# Reshaping a minibinder against the YjeF N-terminal domain of Nnr

The surface this binder covers is a hydrophobic patch built around two tryptophans and rimmed by charged side chains. It belongs to the YjeF N-terminal domain of Nnr, the bifunctional NAD(P)H-hydrate repair enzyme of Gloeobacter violaceus. All structures and binding changes here are predicted and scored by computer, with nothing measured at the bench.

Target sequence: VQQLEAALFAAGMPVEALMEKAGLRLAAAIAADYPAGGYPRVGVLVGPGHNGGDALVVARELWLVGRSVQVFCPRPPIKPLARAHLDYFQSLGGRVHTGAVPEEPGVDLWVDGLFGFGLERPVAEPYAGLMAQVNASGVPVAAVDLPSGLSSETGEALGGLAVRAARTYCLGLWKRGLWQDAALDWLGVPVRLEIGFSEAQVR

Starting binder: MARRRRRKLTPEERKAFKELEEELFREAKKFRSKNPTELEIHRFIDRFVRKFSPFFLALRREIGSRMYKVIDELLR

The 76-residue binder docks mainly through helices 2 and 3. Below, residues numbered up to 76 are the binder's and higher ones are the target's, unless stated otherwise. Each variant is built on the running best and compared with it.

## 1. L39I

Binder L39, in helix 2, rests against target F197, S198, E199 and V202. With isoleucine, predicted binding is essentially unchanged, and the starting design remains the running best. I39 keeps all these neighbors except F197, suggesting that contact is dispensable.

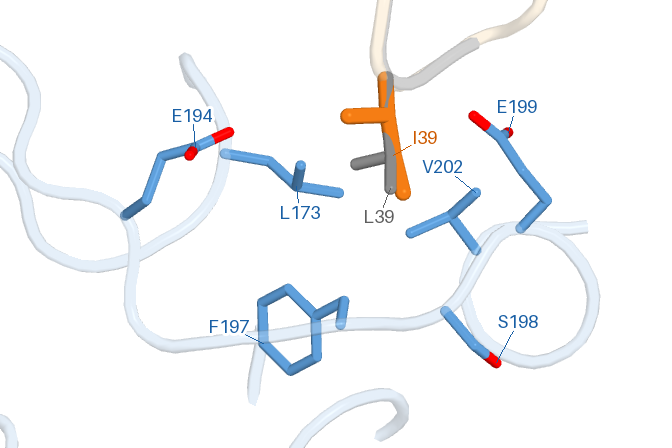
L39I near F197, E199 and V202, with the old side chain gray, the new one orange and target residues blue. Dashes in these pictures mark polar contacts in a single prediction; the description keeps to bonds found in a majority of the models.

## 2. I63R/Y68F/I71H

Loop residue I63 has no stable target partner. In helix 3, Y68 and I71 both touch W179, and Y68 also meets R176. The variant ranks lower and is dropped. The binder shifts: R63 pairs with D185, F68 contacts W179 and L184, and H71 hydrogen-bonds to the W174 backbone. This variant alone cannot show which change is responsible.

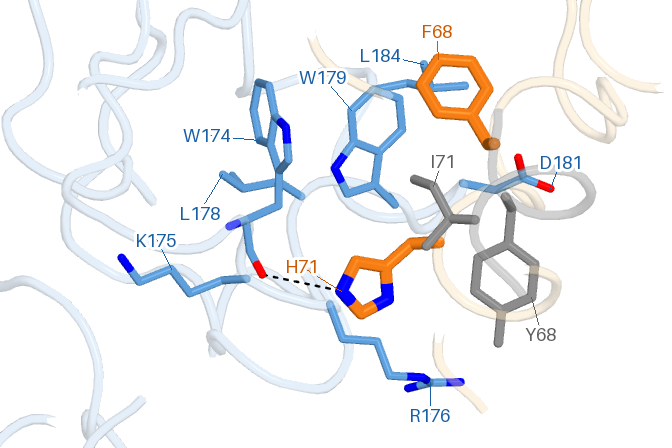
Y68F and I71H beside target W174, R176, W179 and L184.

## 3. E38I/I45W/I71V

In helix 2, E38 touches V202 and I45 touches W174, while I71 leans on W179. The combination is far inferior by the score. I38 retains V202 and W45 reaches both tryptophans, but V71 loses steady contact. Shortening position 71 may leave a gap, and W45 may crowd the patch, though neither effect is isolated.

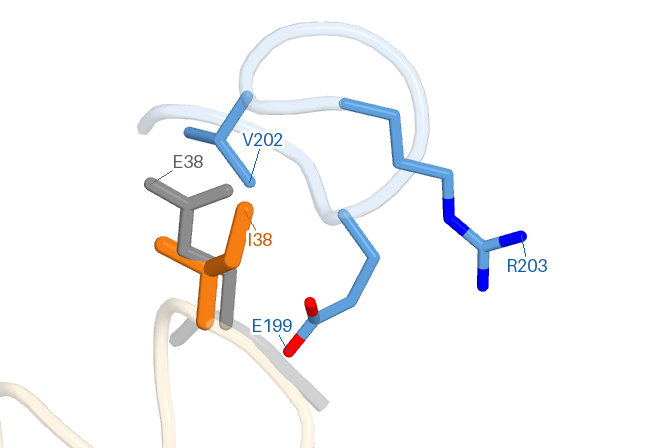
E38I with target E199, V202 and R203.

## 4. I63R

I63, which makes no lasting contact from the loop between helices 2 and 3, now changes alone. The variant ranks slightly higher and becomes the running best. In a shifted pose, R63 forms a salt bridge with D185, hydrogen-bonds to the D181 backbone and lies against L184. A long cation plausibly suits this acidic rim. R61 loses its own bridge to D185, which may limit the gain.

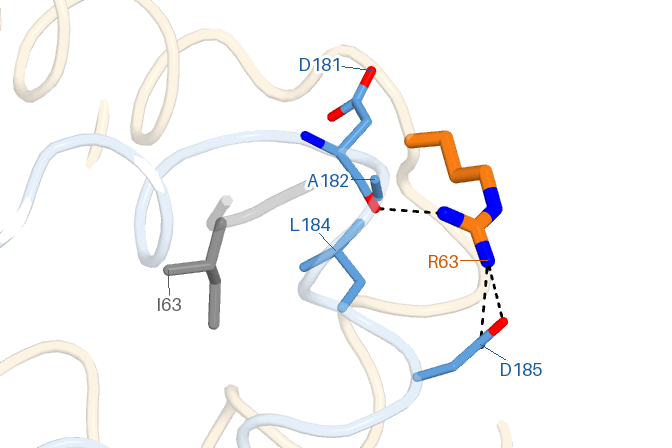
I63R near target D181, L184 and D185, with the old binder overlaid on the new pose.

## 5. Y68F

Y68 now sits against W179, Q180 and L184. Removing its hydroxyl is computed to be favorable, making I63R/Y68F the running best. F68 keeps the same neighbors, while binder L57 and L59 pick up V189 and L184, respectively. A plain aromatic ring probably fits this largely nonpolar spot better. This design differs from variant 2 only at position 71, so I71H accounts for that earlier loss.

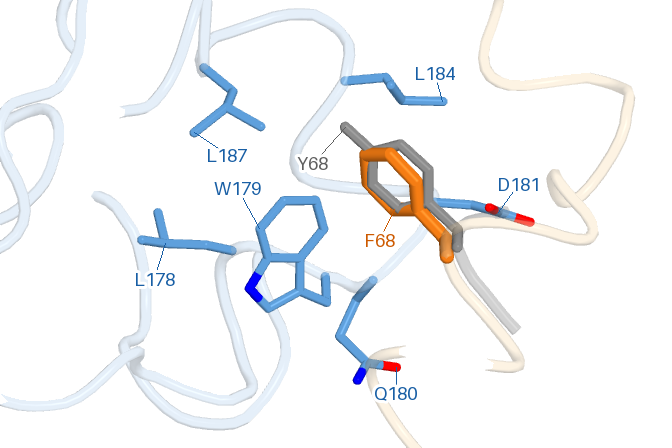
Y68F among target W179, Q180 and L184.

## 6. D72S

D72, in helix 3, makes a salt bridge with R176 and a hydrogen bond to Q180. Serine leaves predicted binding about the same and is not kept. S72 hydrogen-bonds to both partners, so a polar group may be enough here, even without a charge.

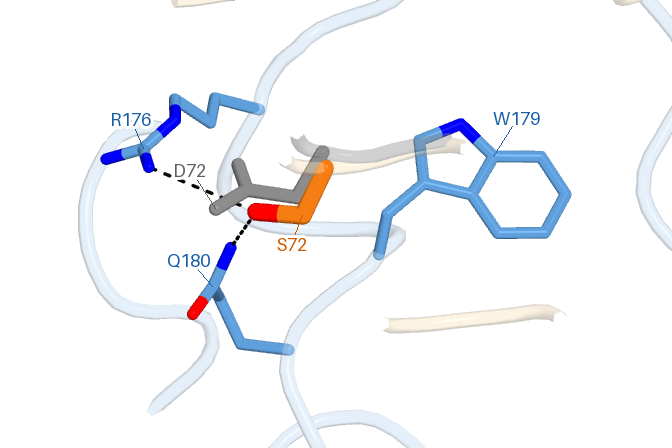
D72S next to target R176, W179 and Q180.

## 7. H42N/I71H/R76K

H42, in helix 2, contacts L173, W174 and R192 and hydrogen-bonds to the W174 backbone. I71 touches W179, and terminal R76 lies near the like-charged R176. Predicted binding is sharply reduced. N42 preserves the histidine's contacts, K76 disengages, and H71 again bonds to the W174 backbone as the pose shifts. I71H is the likeliest culprit, perhaps because it pushes a polar ring into hydrophobic packing, though the other changes may contribute.

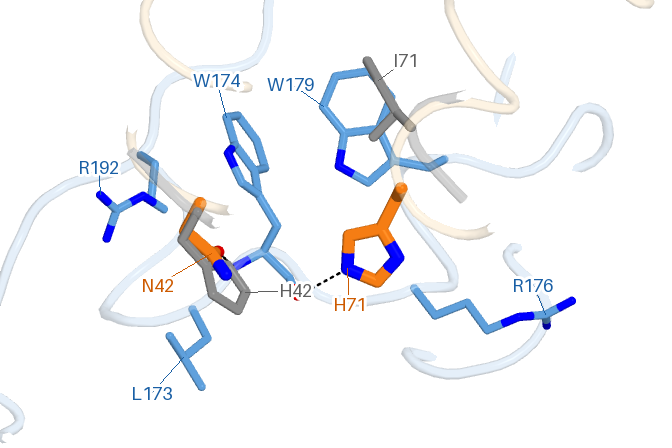
H42N and I71H around target L173, W174, W179 and R192.

## 8. R4G

R4, in the binder's N-terminal tail, lies close to another positive residue, R164. The glycine variant ranks about level, so the running best stands. G4 only grazes A166. Binder R5 moves near R164 instead, which may cancel any relief from repulsion.

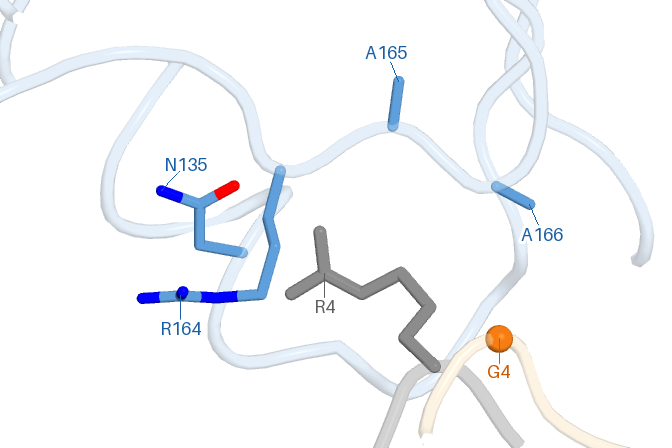
R4G near target R164 and A166.

## 9. R61P

At the end of helix 2, R61 touches D181 and L184 and pairs with D185. Proline is computed to be neutral and is not adopted. P61 retains only L184. The salt bridge appears expendable, and a helix end probably tolerates proline better than its middle would.

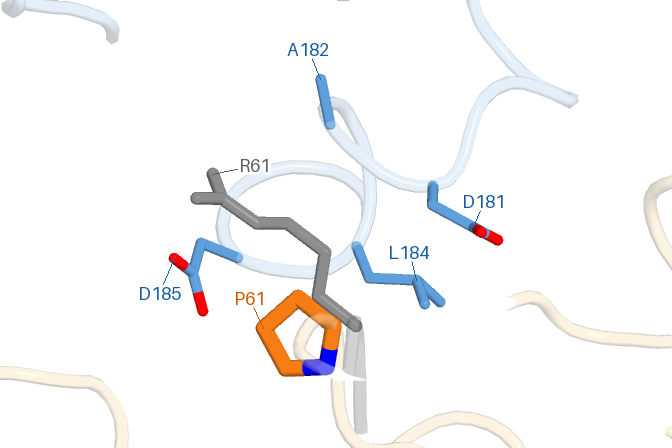
R61P facing target D181, L184 and D185.

## 10. R6G/D72S/R76K

Tail residue R6 hydrogen-bonds to the L184 backbone, D72 engages R176 and Q180, and R76 sits near R176. Predicted binding hardly moves, and none of the changes carries forward. G6 loses contact, S72 bonds to Q180 and the W179 backbone, and K76 just brushes R176. Again, the charge at position 72 seems optional.

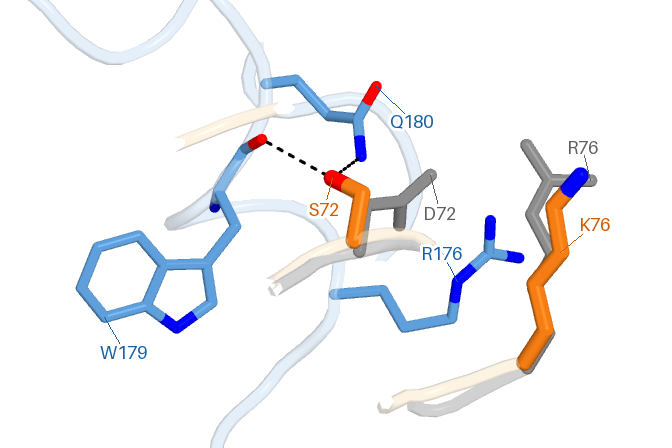
D72S and R76K with target R176, W179 and Q180.

## 11. L39K

L39 lies along F197, S198, E199 and V202. Lysine is neither superior nor inferior by the score, so leucine stays. K39 lines the first three and hydrogen-bonds to the F197 backbone, while the bridge from binder R43 to E194 disappears. Lysine's long hydrocarbon stem may substitute for leucine at this edge.

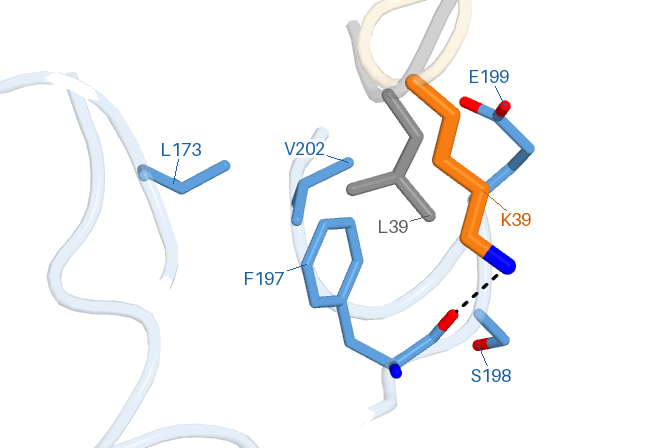
L39K alongside target F197, S198 and E199.

## 12. R6V

This change replaces only R6, the tail's link to the L184 backbone. The ranking is effectively unchanged, as is the running best. V6 finds no regular partner, which suggests that the hydrogen bond contributes little.

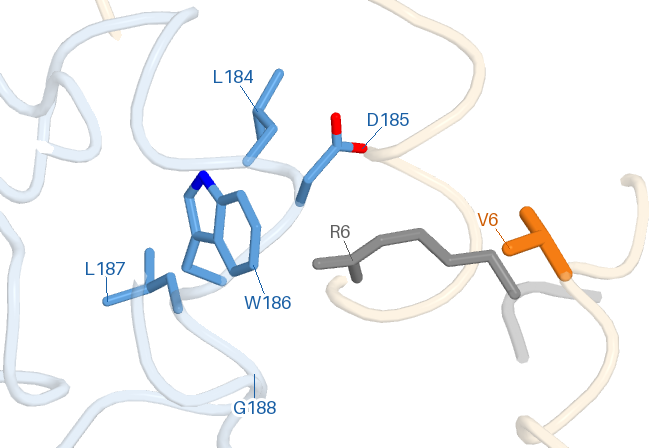
R6V near target L184, D185 and W186.

## 13. R6D

The same arginine, bonded to the L184 backbone, now has its charge reversed. The result is a computed tie, and R6 stays. D6 gains a salt bridge with R164, while binder L39 loses F197 and V202. A charge pair on a presumably mobile, solvent-exposed tail may be worth little.

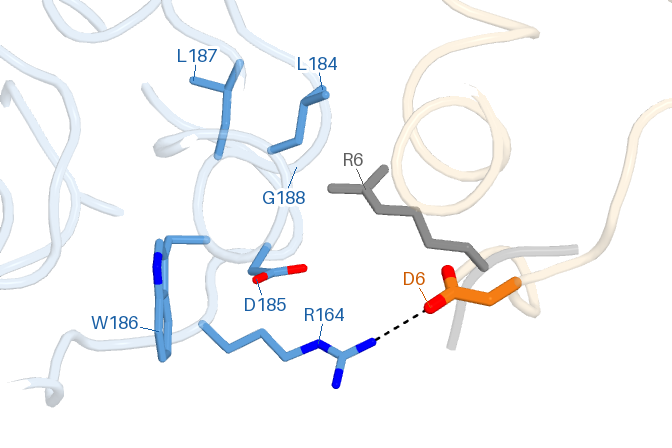
R6D with target R164, L184 and D185.

## 14. M1E

M1, at the tip of the tail, has no consistent contact. Glutamate makes no real difference to predicted binding and is left behind. E1 merely skims N135, G138 and R164, in keeping with a tail that has no settled docking site.

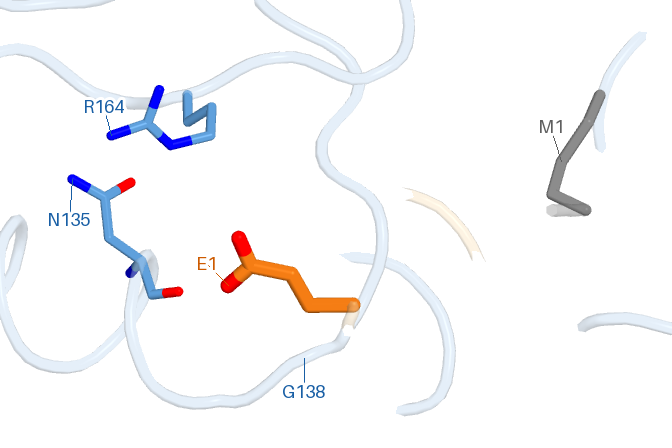
M1E near target N135, G138 and R164, with the old binder superimposed on the new pose.

## 15. R76K

R76 ends the chain near the positive R176. With lysine alone, the design ranks about the same, and arginine is retained. K76 touches R176 but is still positive, so any repulsion probably persists.

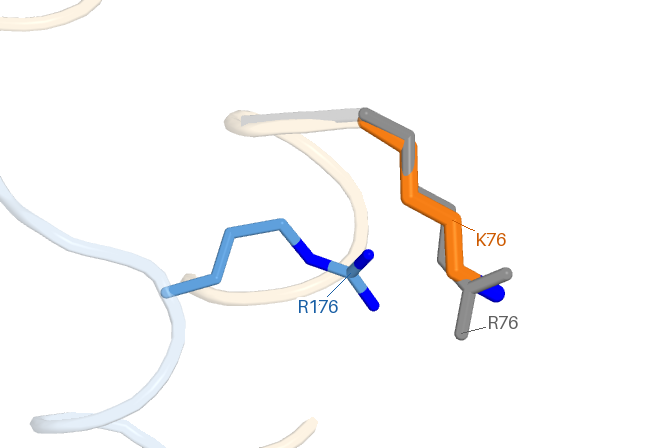
R76K beside target R176.

## 16. F68S

The F68 ring nestles against W179, Q180 and L184. Serine is computed to be probably unfavorable and is not kept. S68 makes only glancing contact with W179, and binder L75 loses that tryptophan too. A small polar residue likely cannot cover the surface that either aromatic ring does.

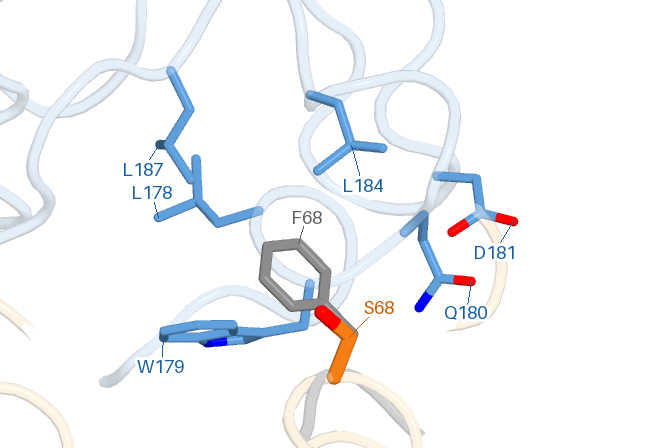
F68S among target W179, Q180 and L184.

## 17. H42N/L57G/R61Y

All three positions are in helix 2: H42 meets L173, W174 and R192, L57 touches V189, and R61 contacts D181, L184 and D185. Predicted binding is slightly improved, and this becomes the running best. N42 keeps the histidine's contacts, including the bond to the W174 backbone, whereas G57 and Y61 have no steady partners. Binder R60 gains a bridge to D185, and R63 a bond to the D181 backbone. That rearrangement may help, but no single change can take the credit.

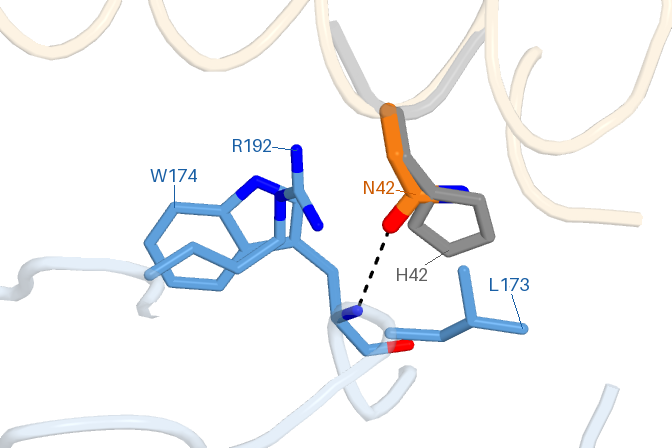
H42N against target L173, W174 and R192.

## 18. N42W

N42 fits among L173, W174 and R192 and bonds to the W174 backbone. Tryptophan is inferior by the score, so asparagine stays. W42 touches more of the target, adding its L4, G172, F197 and V202, while binder R60 loses D185. The extra contacts do not explain the drop, but the large ring may fit poorly where both smaller polar residues are accommodated.

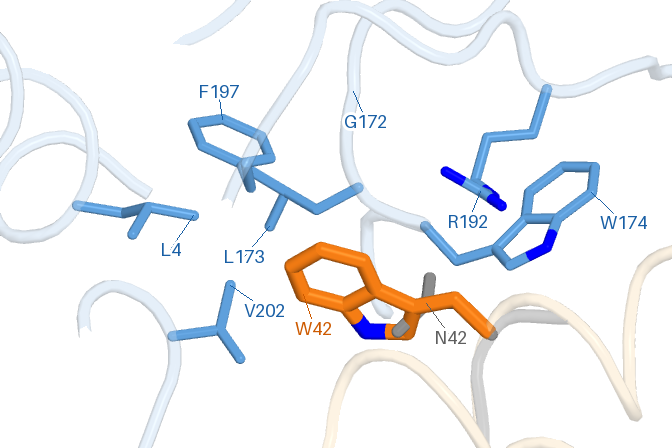
N42W surrounded by target L173, W174, R192 and F197.

## The overall best design

Variant 17 is the overall best, carrying H42N/L57G/R61Y/I63R/Y68F. It ranks far higher than the start, and its interface is predicted with confidence.

Final binder: MARRRRRKLTPEERKAFKELEEELFREAKKFRSKNPTELEINRFIDRFVRKFSPFFGALRYERGSRMFKVIDELLR

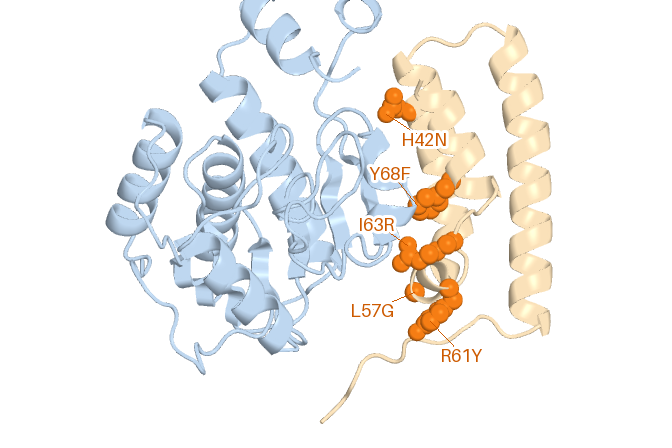
The final complex, with the target pale blue, the binder pale orange and side chains that differ from the start as orange spheres.

## What this target wants from a binder

The predictions favor hydrophobic cover for target W174 and W179, supplied by binder I45, V49, F56, M67, F68, I71 and L75. The clearest evidence is for phenylalanine over tyrosine at 68 and isoleucine over histidine at 71. The roles of the others are inferred mainly from contacts.

At the rim, they slightly favor arginine at 63, facing target D181 and D185, and accept histidine or asparagine at 42, bonded to the W174 backbone. Binder D46 and R43 pair with target R192 and E194, though neither is varied. Positions 39, 61, 72 and 76 and the N-terminal tail tolerate the single changes tried, without predicted gain.

The predictions argue against histidine at 71, tryptophan at 42, the E38I/I45W/I71V combination and probably serine at 68. Added contacts alone do not ensure better predicted binding, so preserve the fit around the two tryptophans first.